# Mutating a minibinder against a nucleotidyltransferase domain

The target is a nucleotidyltransferase domain-containing protein from Eubacteriales.

Target sequence: MKNSQLENKLREFINGVDREYPIELAYLFGSYARGTENSQSDIDIALLFQNQYTKYEELIIRGQIIDKGLSVFSRPIDLVSLNSAPPLLKYEIIGDSLILKDSKTRSSFESLAIREYFDFQYYSRIYNEAVISRIRNDDYFAKKVE

Starting binder sequence: SDDDDEGLTAEERVARYKKILRRHLERAARLEKAAEGGDEEAEEEYEEAKEEAKEAIGRMLRRAARFSDDPRLLKRLVKELREAYAALL

Computed backbone of the complex, before any changes:
Amino acid sequence: MKNSQLENKLREFINGVDREYPIELAYLFGSYARGTENSQSDIDIALLFQNQYTKYEELIIRGQIIDKGLSVFSRPIDLVSLNSAPPLLKYEIIGDSLILKDSKTRSSFESLAIREYFDFQYYSRIYNEAVISRIRNDDYFAKKVE
Amino acid sequence: SDDDDEGLTAEERVARYKKILRRHLERAARLEKAAEGGDEEAEEEYEEAKEEAKEAIGRMLRRAARFSDDPRLLKRLVKELREAYAALL
Repeated sequence: MKNSQLENKLREFINGVDREYPIELAYLFGSYARGTENSQSDIDIALLFQNQYTKYEELIIRGQIIDKGLSVFSRPIDLVSLNSAPPLLKYEIIGDSLILKDSKTRSSFESLAIREYFDFQYYSRIYNEAVISRIRNDDYFAKKVE
Repeated sequence: SDDDDEGLTAEERVARYKKILRRHLERAARLEKAAEGGDEEAEEEYEEAKEEAKEAIGRMLRRAARFSDDPRLLKRLVKELREAYAALL
């Protein structure tokens, strides 16, 4: 951790949010987690909420948390909801982050996120190979017809 | 319209736009729940609320292009507006 004062403020902030919107897991990621932040870096936080929220509720809650963070920190917060994040983003976050709030479910959550990422990567590779194969076949047939 | 933004700082304008956005999202959330019960009148109100929200977001996006004094604050606002627009499709 590059700044224990900031880490303590973040944990206190997460505890405050947790009282209103129960949080299962919280991560600090991005430049602040790596210690590579500069004067223009946002504080990147990812949350897994305990409750299921509709898409509108999630947007409202995220906006409220970001607004509260502006009053607490000298830098803007960028907030990711892990409940709705795409597989690549979840994989990147769990692979390069600090735990701000832990729970017994973290191991299961991270294992699923890794499996979802590999499944996504597998289907992407199959799709790309099928597209490339179609392009080669079209080019090949066009040249042979000449 | 533009008169509503006169004399406001960038922070105050963004706060105002986020308040407008929140009101629309809260209304959409309530009407979506009512429409899930199969009530035709609730479904019509929900669709109208979505259209009104999209129109308001469009107006805010066009006005946000006039912000010049805090590009980071502008970028965050635009991101939130675009995400909300997508959710209303």

All structures, and all judgments of how a mutation affects binding, are computed rather than measured.

## Helices 1 and 2 of the binder

The first step mutates binder lysine 19 to serine, and the predicted binding outlook is neutral. Neither side chain keeps a lasting contact with the target from this position in helix 1, so removing the positive charge probably costs the interface nothing. The starting sequence remains the working design.

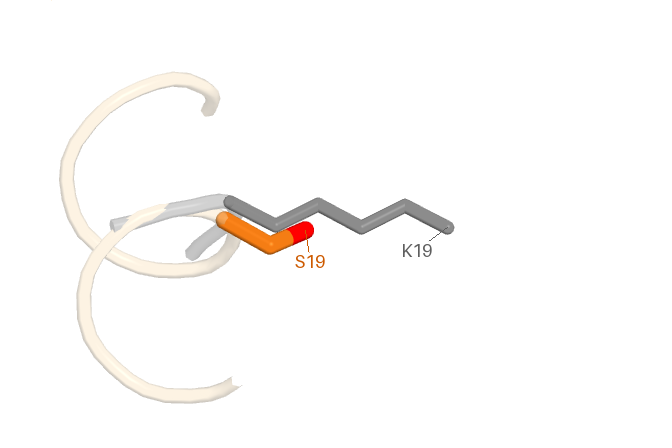
Lysine 19 (gray) to serine (orange), with no target residue, blue in other close-ups, near enough to draw. Throughout, dashed lines are the polar contacts of just the one model drawn; a bond that most other predictions lack is treated as absent in the text.

With tyrosine 46 changed to glutamate, predicted binding falls. In the working design, Tyr46 reaches from helix 2 to lie against target Tyr56 and hydrogen-bond to it. The variant cannot be placed reliably on the target. Glutamate can accept hydrogen bonds, but its shorter, charged side chain is probably a poor substitute for a broad aromatic ring.

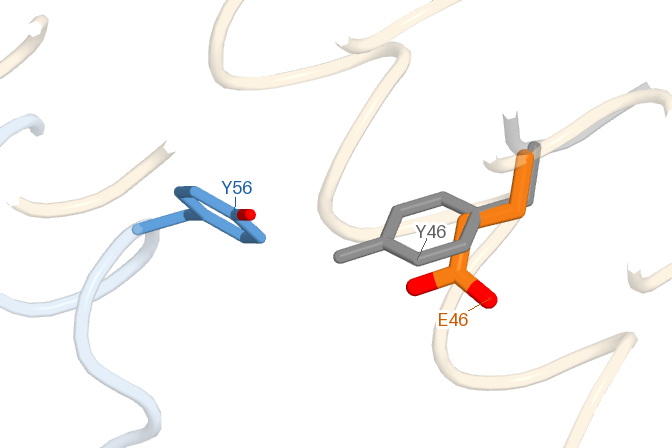
Tyrosine 46 to glutamate, beside target Tyr56.

As a variant of the working design, leucine 25 to phenylalanine is predicted to be a much weaker binder. Leu25, in helix 1, nestles against target Leu59 and Ile60, whereas the variant has no dependable binding geometry. Phenylalanine is also hydrophobic, which suggests that this patch is selective about size and shape.

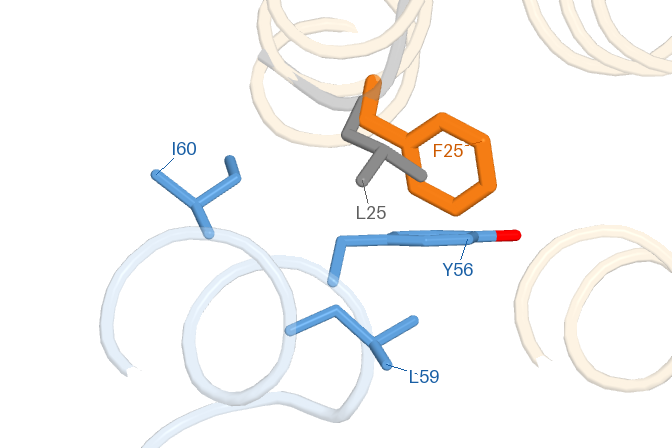
Leucine 25 to phenylalanine, overlaid on the earlier pose with target Tyr56, Leu59 and Ile60.

## The end of helix 3 and the surroundings of target Tyr56

Once leucine 88 is mutated to alanine, the binder's hold on the target is expected to loosen sharply. Leu88, near the end of helix 3, rests against target Tyr56. The variant yields no trustworthy complex, plausibly because a lone methyl group cannot cover the ring as leucine does.

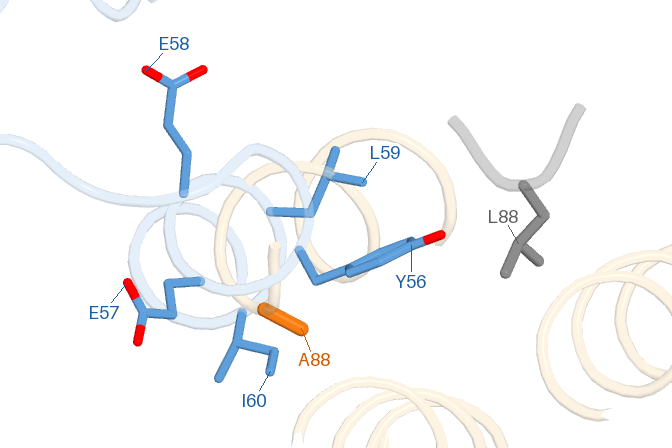
Leucine 88 to alanine, overlaid on the earlier pose with target residues Tyr56 through Ile60.

All told, the alanine 84 to leucine variant is predicted to bind far more weakly. Ala84, in helix 3, only grazes target Leu59, and with leucine there the binder's placement becomes uncertain. A light contact need not mean spare room: the larger side chain may crowd the target or the binder's own helices.

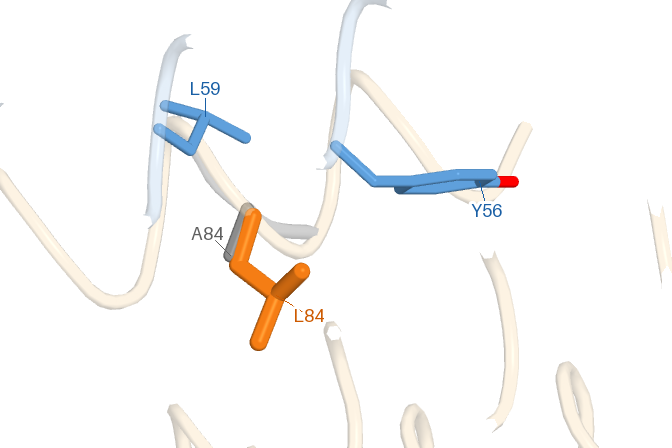
Alanine 84 to leucine, overlaid on the earlier pose with target Tyr56 and Leu59.

The next step evaluates alanine 29 to isoleucine, which neither helps nor hurts computed binding. Ala29, in helix 1, touches target Tyr56, and isoleucine extends that contact to target Glu57. Elsewhere, binder Leu25 gains contact with target Tyr56, while binder Glu26 loses its packing against target Ile60. These shifts may cancel, and a hydrocarbon offers the Glu57 carboxylate no polar partner. The working design keeps alanine.

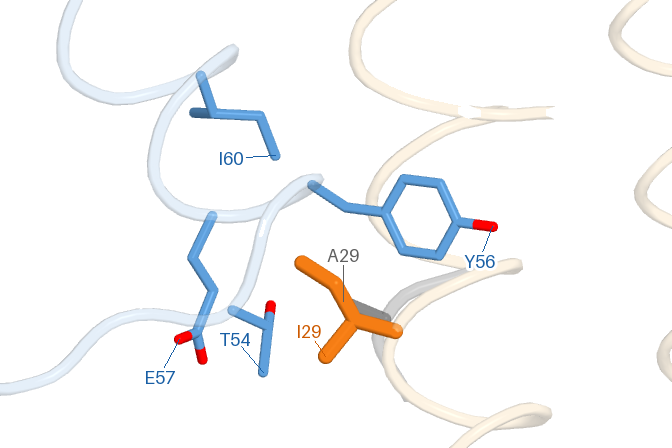
Alanine 29 to isoleucine, among target Thr54, Tyr56, Glu57 and Ile60.

For alanine 87 to phenylalanine, the predicted binding outlook is negative. Ala87, in helix 3, sits against target Lys55 and Tyr56 and makes a backbone hydrogen bond to Lys55. No reliable bound arrangement emerges for the variant. A backbone hydrogen bond needs a close approach, which a bulky ring may obstruct.

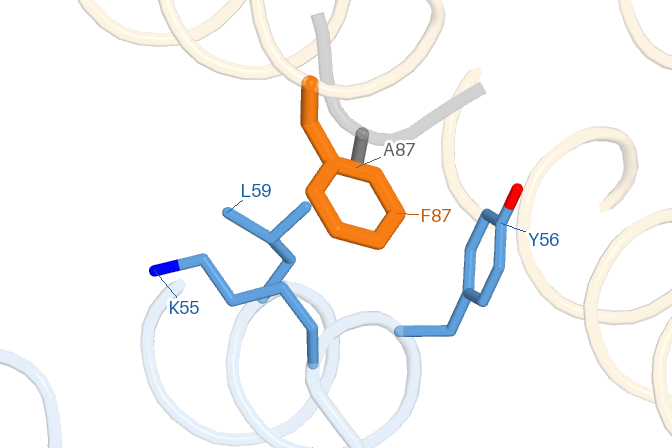
Alanine 87 to phenylalanine, near target Lys55, Tyr56 and Leu59.

With alanine 87 changed to aspartate, predicted binding falls steeply. An acid near target Lys55 could in principle form a salt bridge, but the variant has no convincing position on the target. This snug site may strip water from the carboxylate without compensation, and aspartate also supports a helix less well than alanine.

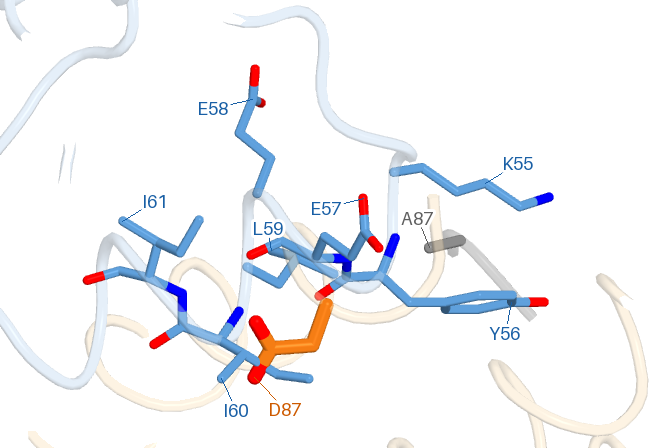
Alanine 87 to aspartate, overlaid on the earlier pose with target residues Lys55 through Ile61.

Compared with the working design, the tyrosine 46 to asparagine variant is a weaker binder in the prediction. Its complex is too uncertain to show whether anything replaces the packing and hydrogen bond to target Tyr56. Neutral asparagine suffers as glutamate does, so the loss of the ring and its reach is a likelier explanation than charge alone.

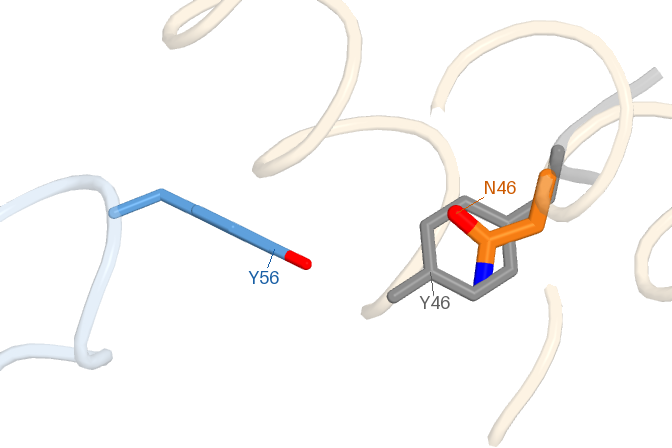
Tyrosine 46 to asparagine, beside target Tyr56.

When alanine 87 is mutated to glycine, the binder's hold is expected to loosen greatly. Glycine could still make the backbone hydrogen bond to target Lys55, yet no well-defined complex results. It lacks the methyl group for packing against target Lys55 and Tyr56, and it makes helices more flexible. Together, the three replacements suggest that this site suits a small, nonpolar, helix-forming side chain.

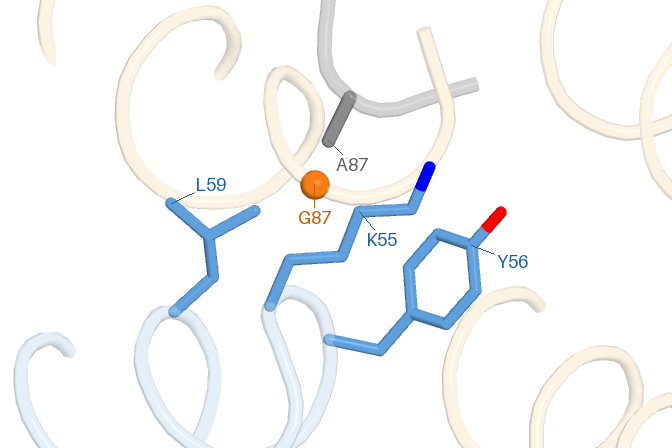
Alanine 87 to glycine, overlaid on the earlier pose with target Lys55, Tyr56 and Leu59.

## Helix 1 along the target helix

Overall, the arginine 22 to lysine variant is predicted to bind no differently. Binder Arg22 leans on target Gln64, while lysine leans on target Ile60. Both side chains are long, flexible and positive, and one contact appears to serve as well as the other. The mutation is not kept.

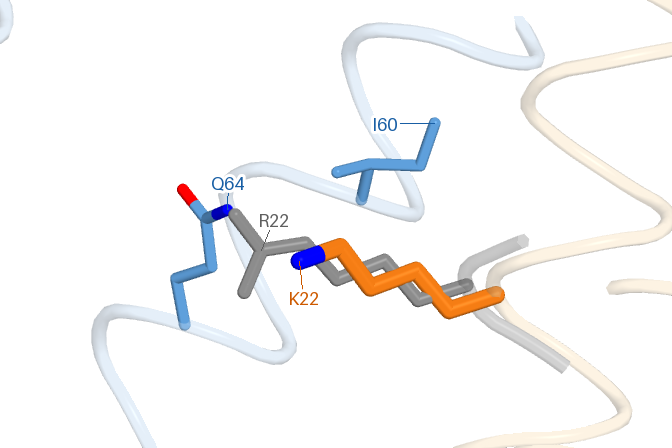
Arginine 22 to lysine, with target Ile60 and Gln64.

Binding is next computed for leucine 25 to tyrosine, which hurts it badly. Leucine's fit against target Leu59 and Ile60 gives way to an unresolved placement. Both aromatic replacements fare much worse than leucine, so the likely problem is the large, rigid ring, with or without a hydroxyl.

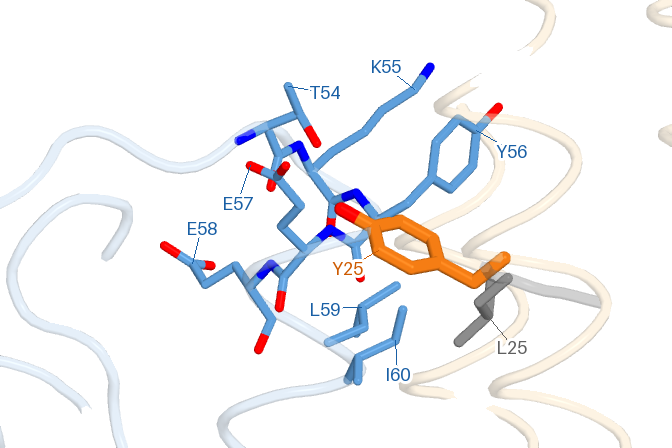
Leucine 25 to tyrosine, overlaid on the earlier pose with target residues Thr54 through Ile60.

For alanine 29 to asparagine, the predicted binding outlook is strongly positive. Asn29 preserves alanine's contact with target Tyr56, adds packing against target Glu57, and hydrogen-bonds to target Thr54 and Glu57. Binder Glu26 again loses its packing against target Ile60. Isoleucine also touches Tyr56 and Glu57 but brings no benefit, so the gain probably comes from the amide, which can both donate and accept hydrogen bonds. Asn29 enters the working design.

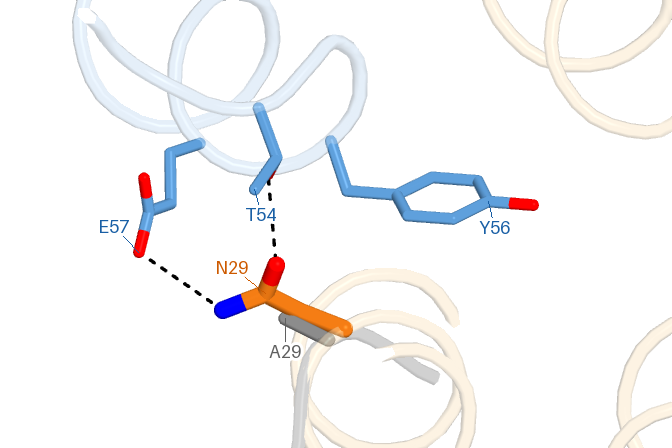
Alanine 29 to asparagine, with target Thr54, Tyr56 and Glu57.

## The early turns of helix 3

With arginine 76 changed to methionine in the new working design, predicted binding rises substantially. Binder Arg76 only brushes target Asp42 and Pro76, whereas methionine settles against target Ile66. A flexible, nonpolar chain probably suits that hydrophobic surface better than a charged group does. Binder Ala87 stops packing against target Lys55, although their backbone hydrogen bond remains. Met76 is carried forward alongside Asn29.

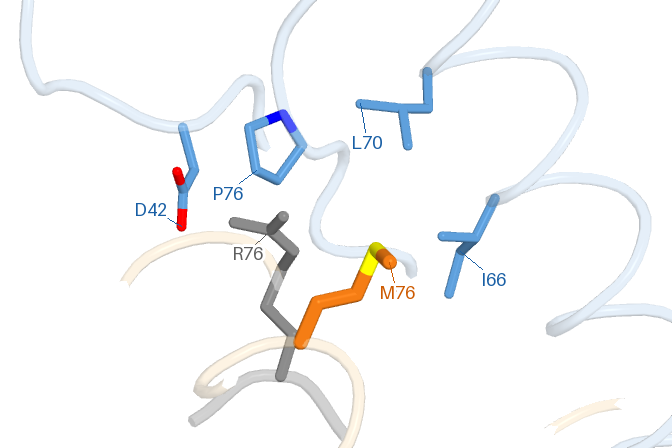
Arginine 76 to methionine, with target Asp42, Ile66, Leu70 and Pro76.

## Helices 1 and 2, in and around the interface

As a variant of this working design, lysine 19 to arginine is predicted to be an equally effective binder. Neither residue engages the target consistently. Taken with the serine result, this suggests a tolerant position, and Lys19 stays.

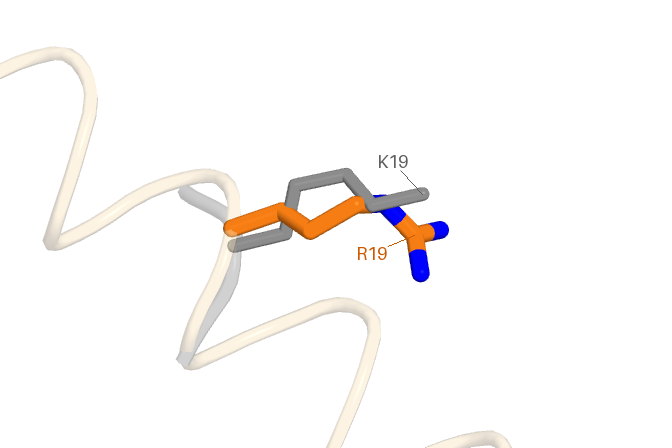
Lysine 19 to arginine, with no target residue close enough to draw.

If arginine 66 is mutated to glutamine, the binder's grip is expected to stay as it is. This helix 2 position has no persistent target contact before or after, so its charge appears to matter little to the interface. The working design is unchanged.

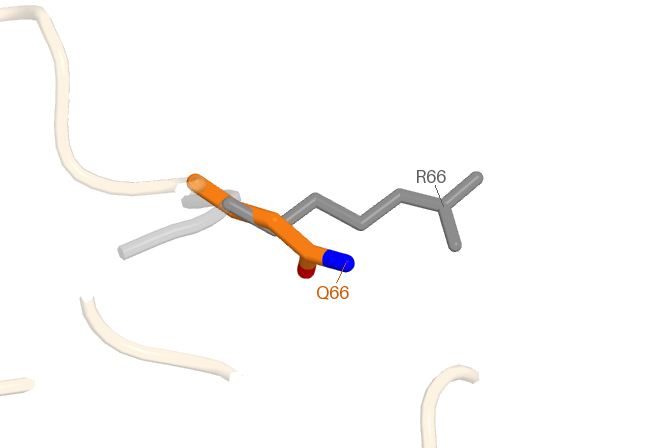
Arginine 66 to glutamine, with no target residue close enough to draw.

On balance, the alanine 28 to valine variant is modelled as binding about as well as the working design. Both residues touch target Tyr56 from helix 1. Valine's two extra carbons seem to fit but find no new partner, and alanine is retained.

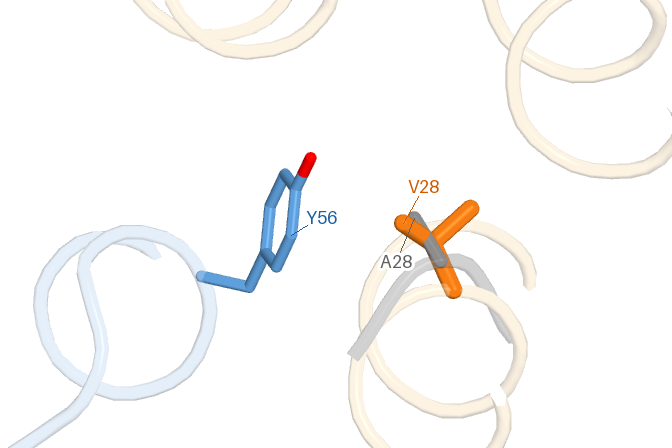
Alanine 28 to valine, beside target Tyr56.

Binding is evaluated for glutamate 26 to serine, which hurts it severely in the prediction. In the working design, Glu26 makes only glancing contact with target Ile60, yet the variant cannot be positioned with any certainty. The contacts do not explain this. Serine may destabilize helix 1, but that is conjecture, and Glu26 stays.

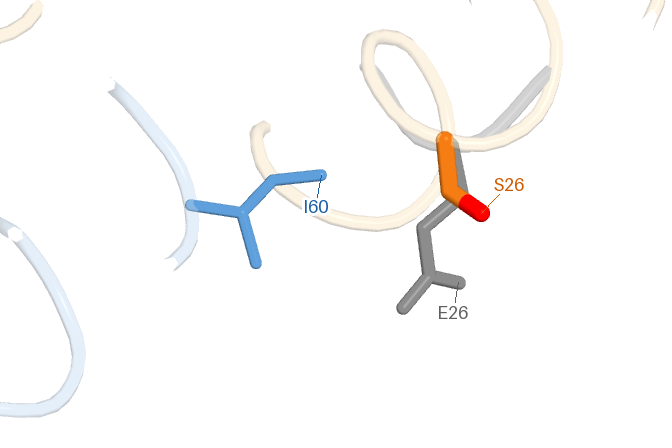
Glutamate 26 to serine, overlaid on the earlier pose with target Ile60.

## The whole interface

The best design carries alanine 29 to asparagine and arginine 76 to methionine. It is predicted to bind far better than the starting design, and its interface is modelled with confidence.

Final binder sequence: SDDDDEGLTAEERVARYKKILRRHLERANRLEKAAEGGDEEAEEEYEEAKEEAKEAIGRMLRRAARFSDDPRLLKMLVKELREAYAALL

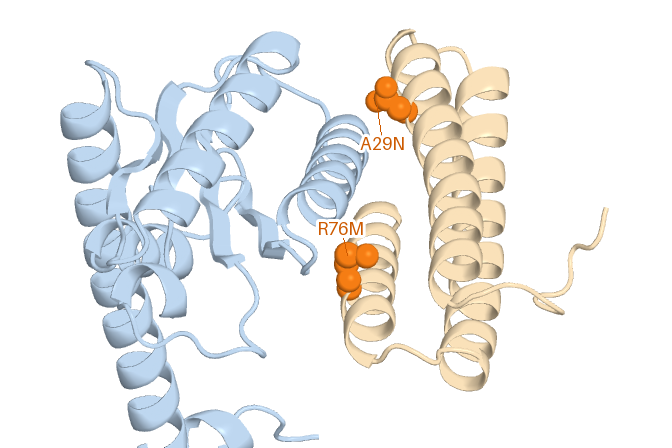
The final complex, with the target pale blue, the binder pale orange and the mutated side chains Asn29 and Met76 as orange spheres.

The predictions favor a binder that surrounds target Tyr56, using a tyrosine at 46 for packing and a hydrogen bond, a leucine at 88, and alanine or valine at 28. Nearby, they favor leucine at 25 against target Leu59 and Ile60, and alanines at 84 and 87, where space appears tight. The two gains match side chains to local chemistry: an amide at 29 for target Thr54 and Glu57, and a flexible hydrophobe at 76 for target Ile66.

In the final model, salt bridges join binder Lys18 to target Asp67, binder Lys33 to target Glu57, binder Glu83 to target Arg62, and binder Arg72 and Lys75 to target Asp42. No step tests their individual worth. Binder positions 19, 22 and 66 tolerate the mutations tried.

The predictions disfavor aromatic rings at 25, shorter polar residues at 46, trimming Leu88 to alanine, added bulk at 84, and a ring, an acid or glycine at 87. They also disfavor serine at 26, even though the glutamate there makes little contact with the target.